Side-chain replacements in a nanobody against a bacterial 3-beta hydroxysteroid dehydrogenase

This site on a bacterial 3-beta hydroxysteroid dehydrogenase mixes nonpolar side chains with amides, hydroxyls, charged groups and exposed backbone, spread over helices, strands and loops. A binder has to cover the greasy parts without stripping water from polar groups that it cannot then satisfy. All structures and binding effects described here are computed, and none is an experimental measurement.

Target sequence: MKIALVGASGQAGSRILNELSQRNHIITAIARDTAKIASLPGVTAAQGDIADPEGLAAVLKGHDVIISSVHFTDFDKDKLIAAVKASGVKRYYVVGGAGSLEVAPGVPLNATPEFPAAVKPESEGGARYLEALKAEEDLNWTYLSPSALFVAGERTGRFRLGTDQLLVGPNGSSISFEDYAIALVDEIEAPRHERRRFTVGY

Starting nanobody: EVQLVESGGGLVQPGRSLTLSCAASGFSVATNDTGWYRQAPGKQRELVAAIFFDFTYYADSVKGRFTISRDNAKNSIYLQMNSLRPEDTALYYCAALLFDTDRIYWGQGTQVTVSS

Predicted complex (target, then binder):
């Protein structure tokens, strides 16, 4: 597939790029600083900036799939969604946040009393982005929430999938960037969560 | 400037315990993912344990023997290593993934050698 990846140089984005390259997809890797994009088979680096949604839409045009992997406090969500829509690409995958996953019925993780105040802006930004996607009628979007701990770790291929509840195993709530990338690319290759959020964890 | 300074490594006999410490500066351990990685000779660096907020992670090889903890007042993280085995011999790194930079920062490492 021909895939545009916005945020290709970040922690999650770089592992997604590796996974896509290893699976022989053709990737336009988009970042503001293209020097940090890995040199991999099938990867073309392109400069793009969410602050310029018309310019970004031109770079996105003609792809089968768009993936965004960006911090929610680093950009205007309306500009990114506008760029995706203006590109004409319908299939849109978002590296999401865990904050809106429920720890009890109706209780998001980021609404618990213990949730750190310093993390709330990013966590609430991710939750607002999910709500904005739910309002979109013209995008075939998917939002993949990590677990509470999202870490540089091992690519194992062994993980669980869930929907709106925080996945908690015997060792807590975690997923590596590497295994997260497997779960996301598996979904792109065989869609099972069209127009919804899902989650991955151990 | 972000800095991570490990201490507490050494030579110990199998079955004994060590506590590793990591003093952090330039960021808060309370609000960023922190953890311990290790690299044995000829092997890739592997994640041993991580902590964020109230959530922890442990590699299968250390579960039940190692405990990660955090002291927000001292801006430090710790690794309590019990029932040490020769295969735990490695250079241990403190690491932090900073939310603001989306970068992983590493300490210089502290050597743990488990040998009779």
């Amino acid at each position: 597939m021909k895939i545009a990846l916005v945020g290709a140089s970040g922690q999650a984005g770089s592992r997604i790029l590796n996974e896509l390259s290893q699976r022989n997809h053709i990737i336009t890797a988009i970042a503001r600083d293209t020097a940090k994009i890995a040199s991999l088979p099938g990867v073309t680096a392109a400069q793009g900036d969410i602050a310029d949604p018309e310019g970004l839409a031109a770079v996105l045009k003609g792809h089968d799939v768009i993936i965004s992997s960006v911090h929610f406090t680093d950009f205007d969500k309306d500009k990114l969604i506008a760029a995706v829509k203006a590109s004409g690409v319908k299939r849109y995958y978002v590296v999401g946040g865990a904050g809106s996953l429920e720890v009890a019925p109706g209780v998001p993780l980021n609404a618990t009393p213990e949730f750190p105040a310093a993390v709330k802006p990013e966590s609430e930004g991710g939750a607002r982005y999910l709500e904005a996607l739910k309002a979109e009628e013209d995008l075939n979007w998917t939002y993949l929430s990590p677990s509470a701990l999202f870490v540089a770790g091992e690519r194992t291929g062994r993980f669980r999938l869930g929907t709106d509840q925080l996945l908690v195993g015997p060792n807590g709530s975690s997923i590596s960037f590497e295994d997260y990338a497997i779960a996301l690319v598996d979904e792109i290759e065989a869609p099972r969560h069209e127009r919804r959020r899902f989650t991955v964890g151990y | 400037e972000v800095q991570l300074v490990e201490s507490g490594g050494g030579l110990v006999q199998p079955g004994r315990s060590l506590t590793l410490s990591c003093a952090a500066s330039g960021f808060s351990v309370a609000t960023n993912d922190t953890g311990w990685y290790r690299q044995a000779p000829g092997k890739q660096r592997e994640l041993v344990a991580a902590i964020f907020f109230d959530f922890t992670y442990y590699a299968d090889s250390v579960k039940g023997r190692f405990t990660i903890s955090r002291d927000n007042a001292k801006n430090s993280i710790y690794l309590q290593m019990n029932s040490l085995r020769p295969e735990d011999t490695a250079l241990y790194y403190c690491a932090a993934l900073l939310f603001d930079t989306d970068r992983i920062y590493w300490g210089q490492g502290t050597q743990v050698t488990v040998s009779s």

Residues are numbered sequentially along each chain, without an antibody numbering scheme. Each mutant is built on and compared with the template, meaning the best design so far, which at first is the starting nanobody.

1. Phe99His, in CDR3, is predicted to be strongly deleterious. The template's phenyl ring lies against target His71 and Glu122, whereas the mutant cannot be placed on the target with confidence. Histidine keeps a flat ring but is smaller and more polar, which suggests that aromatic character alone is not enough here.

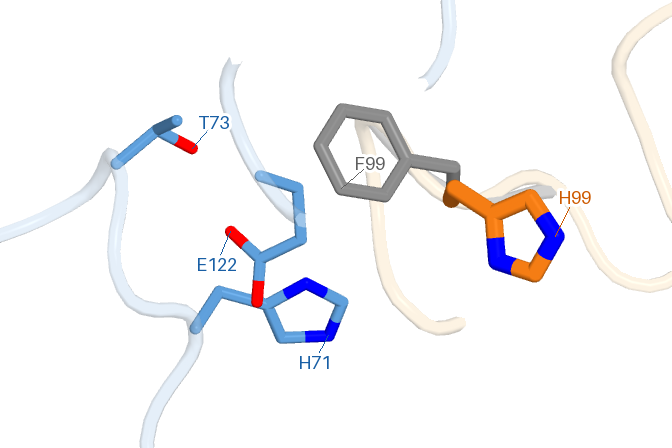
Phe99His overlaid on the template's pose near target His71, Thr73 and Glu122, with the old side chain gray, the new one orange and target residues blue. In every panel, a dashed line is a polar contact in that particular model; the discussion ignores those that don't recur across predictions.

2. Phe99Thr gives a far poorer predicted binder, with no reliable bound arrangement. A short, branched threonine is unlikely to span the space that the ring fills beside target His71 and Glu122. Taken with the histidine result, this points to a need for a broad nonpolar surface, and Phe99 stays.

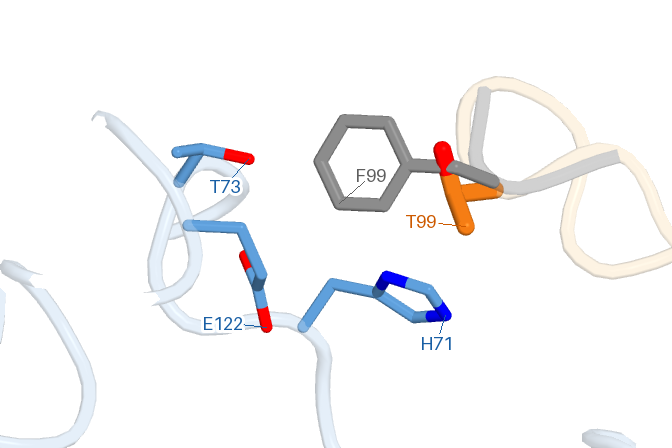
Phe99Thr overlaid on the template's pose, with target His71, Thr73 and Glu122.

3. For Tyr57Val, in CDR2, the predicted effect is negative. Tyrosine rests on target Ser174, while valine touches Leu149 and Asn171 as well. Binder Asp60 and Lys63 also gain hydrogen bonds to target Asn171, though binder Leu47 loses target Val151. The added contacts do not explain the decline, but a flat ring may cover this strand surface better than a small branched group. The template is unchanged.

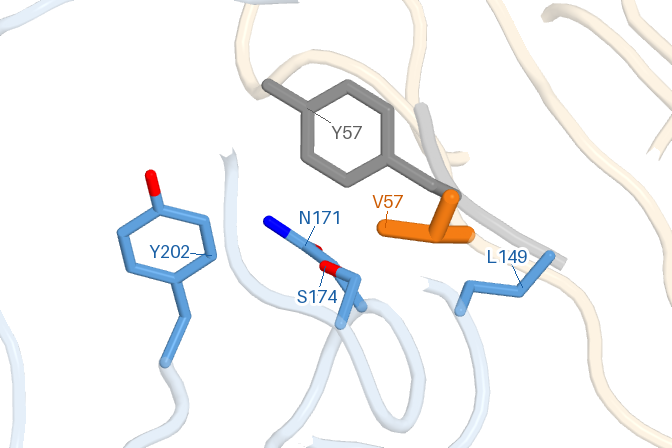
Tyr57Val among target Leu149, Asn171, Ser174 and Tyr202.

4. Phe53Asn, in CDR2, is predicted to be very harmful. The phenyl ring sits against the target loop formed by Glu114, Phe115 and Pro116, and with asparagine no credible complex emerges. Proline and phenylalanine make good partners for an aromatic face, which a small polar amide probably cannot imitate. Phe53 is retained.

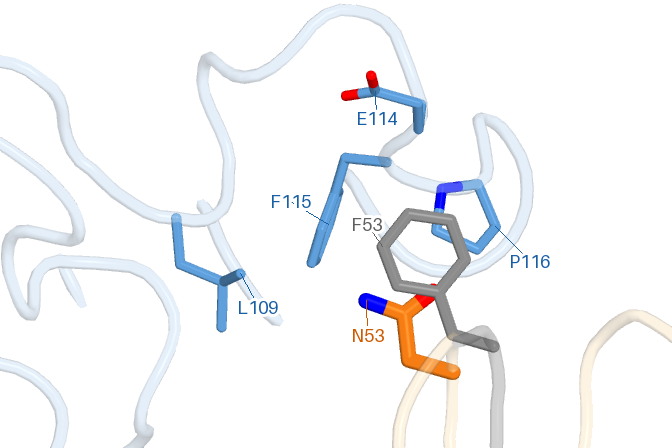
Phe53Asn superposed on the template's pose, beside target Leu109, Glu114, Phe115 and Pro116.

5. Asp102Leu, in CDR3, has a strongly negative predicted effect. Asp102 nestles against target Gln11 and His71, hydrogen bonding to His71 and to the backbone of Gln11, while its own backbone also bonds to Gln11. The mutant's placement is uncertain. Leucine has a similar outline but no side-chain oxygens, so it likely dismantles a polar anchor. The replacement is dropped.

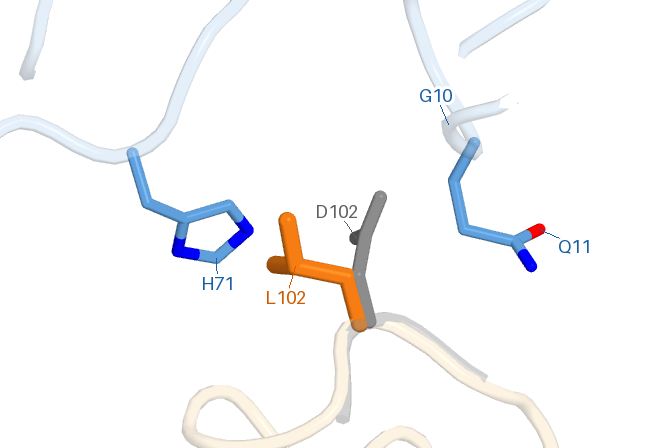
Asp102Leu laid onto the template's pose, with target Gly10, Gln11 and His71.

6. Tyr57Leu, Leu97His and Phe99Met together make a much poorer predicted binder. In the template, Tyr57 meets target Ser174, Leu97 of CDR3 meets target Gln11 and Phe177, and Phe99 meets target His71 and Glu122. The mutant yields no dependable complex for comparison. Losing the Phe99 ring is a plausible cause, but the separate effects cannot be untangled, and none of the replacements is kept.

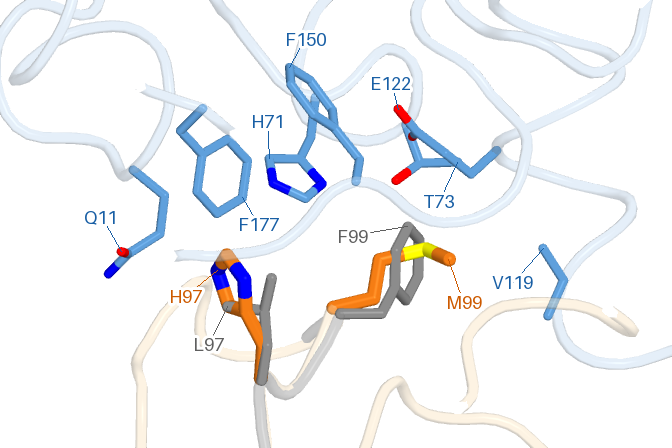
Phe99Met and Leu97His overlaid on the template's pose, with target residues including Gln11, His71, Glu122 and Phe177.

7. The combination of Asp33Thr, Tyr57Phe and Ile104Gln is predicted to be beneficial. Phe57 keeps target Ser174 and adds Tyr202. Position 33, in CDR1, only grazes the target strand around Leu149 and Val151 before and after, and Gln104, in CDR3, sits more loosely on target Gln11 than isoleucine does. Binder Ala50 gains target Leu149, while binder Leu47 loses target Val151. Removing a charge beside a nonpolar strand may help, but no single replacement can take the credit. This mutant becomes the template.

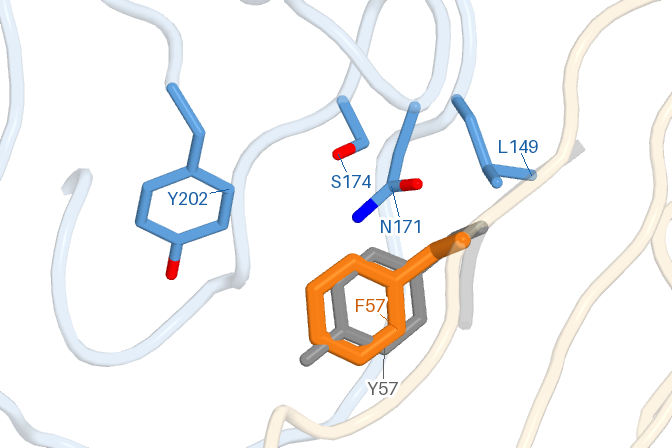
Tyr57Phe with target Leu149, Asn171, Ser174 and Tyr202.

8. Phe53Arg is predicted to be highly deleterious. In this template the ring leans on target Pro116. Arginine runs along target Glu114, Phe115 and Pro116 and hydrogen bonds to Thr112 and the Glu114 backbone. Meanwhile binder Phe52 picks up target Pro116, and binder Phe99 loses target Glu122. The new bonds presumably fail to repay the loss of the ring and the cost of partly dehydrating a charge, so Phe53 stays.

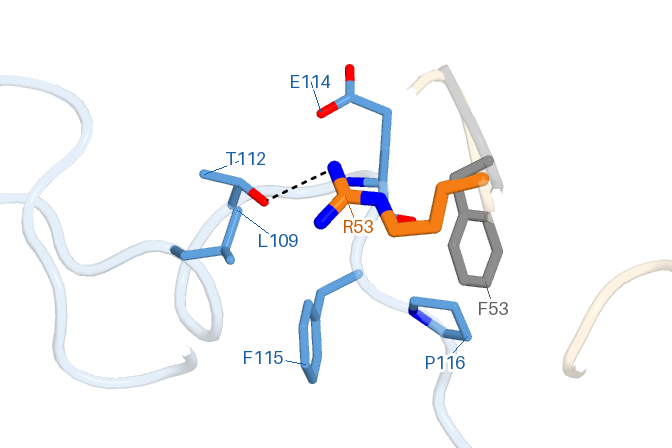
Phe53Arg beside target Leu109, Thr112, Glu114, Phe115 and Pro116.

9. Thr56Leu, in CDR2, is predicted to be neutral. Threonine only brushes target Leu149, Asn171 and Gly172, and leucine is similarly marginal against Leu149, Asn171 and Ser174. Extra nonpolar bulk seems to earn nothing where it finds no close fit. The template keeps Thr56.

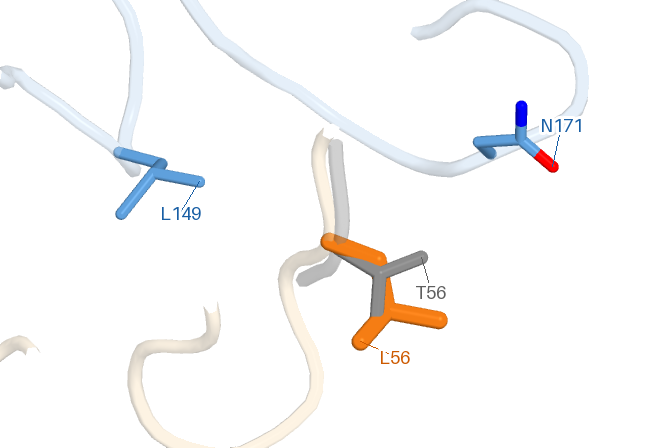
Thr56Leu near target Leu149 and Asn171.

10. With Leu97Met, Phe99Trp and Asp102Ile combined, the predicted effect is severely negative. The template sets Leu97 against target Gln11 and Phe177, Phe99 against target Val119 and Glu122, and Asp102 against target Gln11 and His71. No trustworthy placement is found for the mutant, which is set aside. Isoleucine cannot reproduce the aspartate's side-chain hydrogen bonding, echoing mutant 5, though the bulkier tryptophan or more flexible methionine could also contribute.

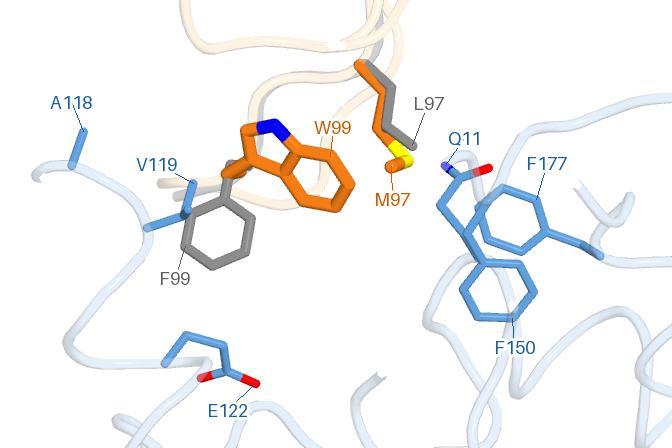
Phe99Trp and Leu97Met superposed on the template's pose, with target residues including Gln11, Val119, Glu122 and Phe177.

11. Leu97Lys is predicted to be harmful. Lysine reaches the same target residues as leucine, Gln11 and Phe177, so the contacts alone do not account for the difference. A charged, flexible chain is probably less suited to this partly nonpolar spot than a compact hydrocarbon. Leu97 remains in the template.

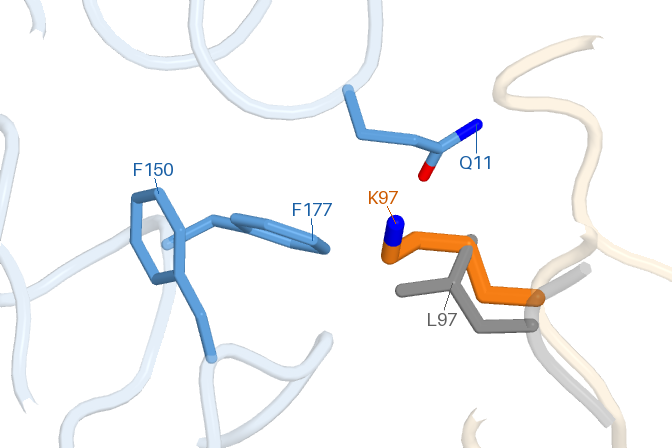
Leu97Lys with target Gln11, Phe150 and Phe177.

12. Phe52Lys, in CDR2, gives a better predicted binder. Both side chains lie against target Leu149, and no new contact explains the gain. One possibility is that the lysine's methylene groups supply enough packing while its charged tip stays in water. Lys52 is carried forward in the new template.

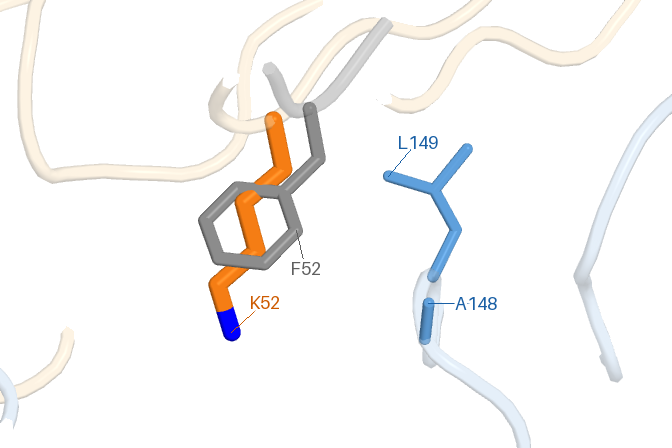
Phe52Lys beside target Ala148 and Leu149.

13. Phe57Tyr is predicted to be harmless, with no real gain. Either ring contacts target Asn171 and Ser174, so the hydroxyl appears to matter little. This hints that the benefit in mutant 7 owes something to its other replacements, although the background now differs at binder position 52. The template keeps Phe57.

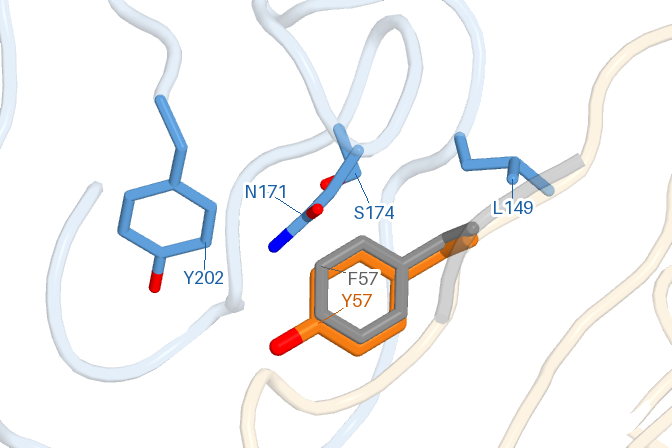
Phe57Tyr among target Leu149, Asn171, Ser174 and Tyr202.

14. For Tyr58Asn, in CDR2, the predicted effect is negligible. Tyr58 hydrogen bonds to target Asn171 through its own backbone, whereas Asn58 makes only a glancing contact with that residue. Neither the ring nor that bond seems to carry much of the interface, and the replacement is not adopted.

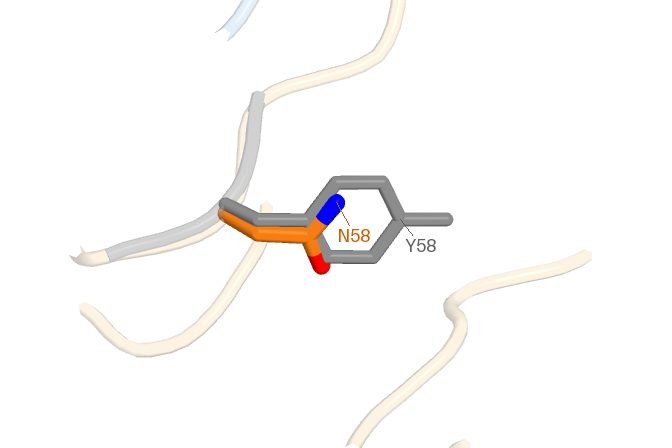
Tyr58Asn, with no target residue close enough to be drawn.

15. Phe53Tyr, Thr56Leu and Phe99Lys are jointly predicted to be very harmful. Tyr53 keeps target Pro116 and Val119 but loses Phe115, and position 56 remains peripheral. Lys99 still lies against target Glu122 and adds a hydrogen bond to Thr73. Binder Lys63 gains target Pro170, while binder Phe55 loses target Leu166. Since Thr56Leu alone is neutral on an earlier template, suspicion falls on the phenylalanine replacements, without a way to divide the blame. The template stands.

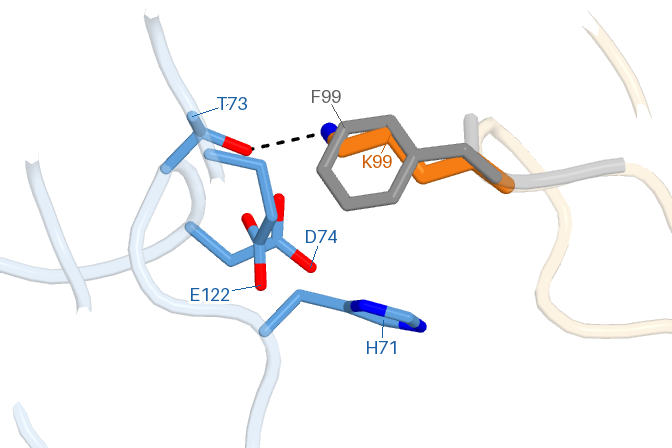
Phe99Lys with target His71, Thr73, Asp74 and Glu122.

16. Arg103Thr, in CDR3, is predicted to be neutral. Both residues merely skim target Gln11. Although the position adjoins binder Asp102, shortening its side chain and removing the charge apparently disturbs little. Arg103 is retained.

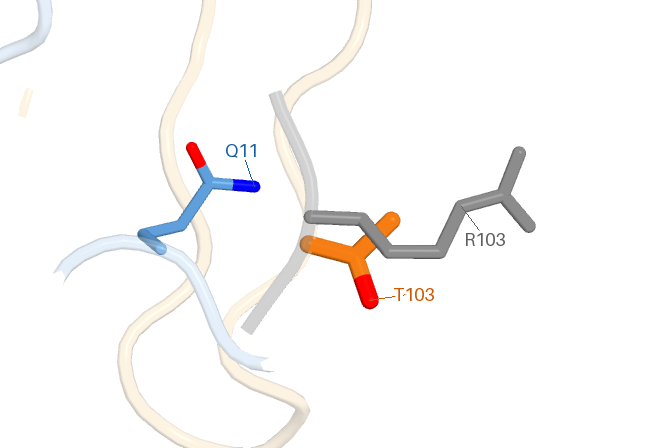
Arg103Thr near target Gln11.

17. Leu97Ile is predicted to be helpful. Leucine touches target Gln11 and Phe177, while isoleucine keeps only Phe177. Elsewhere, binder Thr31 trades target Ala118 for Pro116 and Val119, and binder Phe99 gains target Ala118 while losing Glu122. Moving the branch closer to the backbone preserves the nonpolar character and may let the binder's loops settle differently against the target. This replacement is kept.

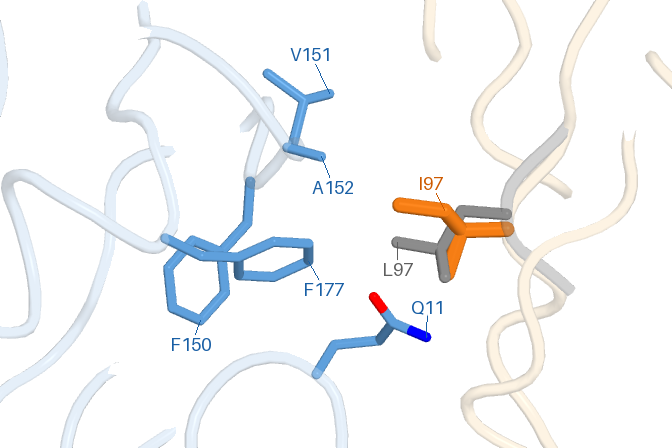
Leu97Ile with target Gln11, Phe150, Val151, Ala152 and Phe177.

Mutant 17 is the best design overall and a far better predicted binder than the starting nanobody, with a confidently modelled interface. It carries Asp33Thr, Phe52Lys, Tyr57Phe, Leu97Ile and Ile104Gln.

Final nanobody: EVQLVESGGGLVQPGRSLTLSCAASGFSVATNTTGWYRQAPGKQRELVAAIKFDFTFYADSVKGRFTISRDNAKNSIYLQMNSLRPEDTALYYCAAILFDTDRQYWGQGTQVTVSS

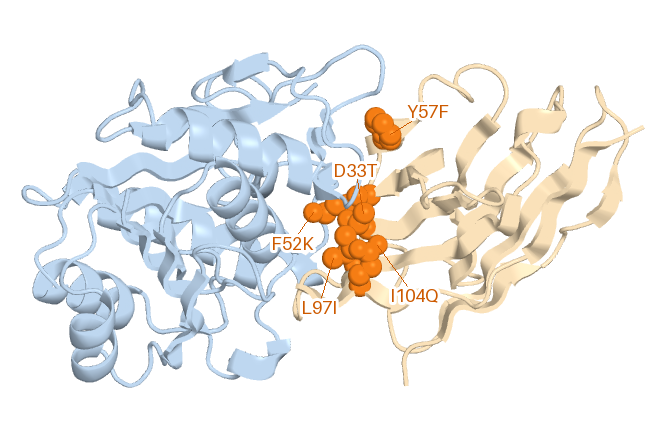
The whole final complex, with the target pale blue, the binder pale orange and the side chains that differ from the start as orange spheres.

For this target, the predictions favor nonpolar rings combined with a polar anchor. Binder Phe53 covers target Phe115, Pro116 and Val119, and binder Phe99 rests on target Ala118 and Val119 while its backbone bonds to His71. Binder Asp102 supplies the anchor by hydrogen bonding to target Gln11. Binder Phe55, set among target Leu109, Ala148, Leu149, Leu166 and Ser173, and the framework's Tyr37, bonded to the backbone of target Ala152, also look important, although neither is varied here.

Around that core, the predictions favor a branched hydrocarbon at binder position 97 against target Phe177, with isoleucine ahead of leucine and lysine behind both. Position 57 accepts either phenylalanine or tyrosine beside target Ser174, position 52 prefers lysine to phenylalanine beside target Leu149, and positions 56, 58 and 103 tolerate the replacements tried. The predictions argue against shrinking position 57 to valine, putting a hydrocarbon in place of Asp102, or exchanging Phe53 or Phe99 for a polar or charged side chain, even one that offers new hydrogen bonds.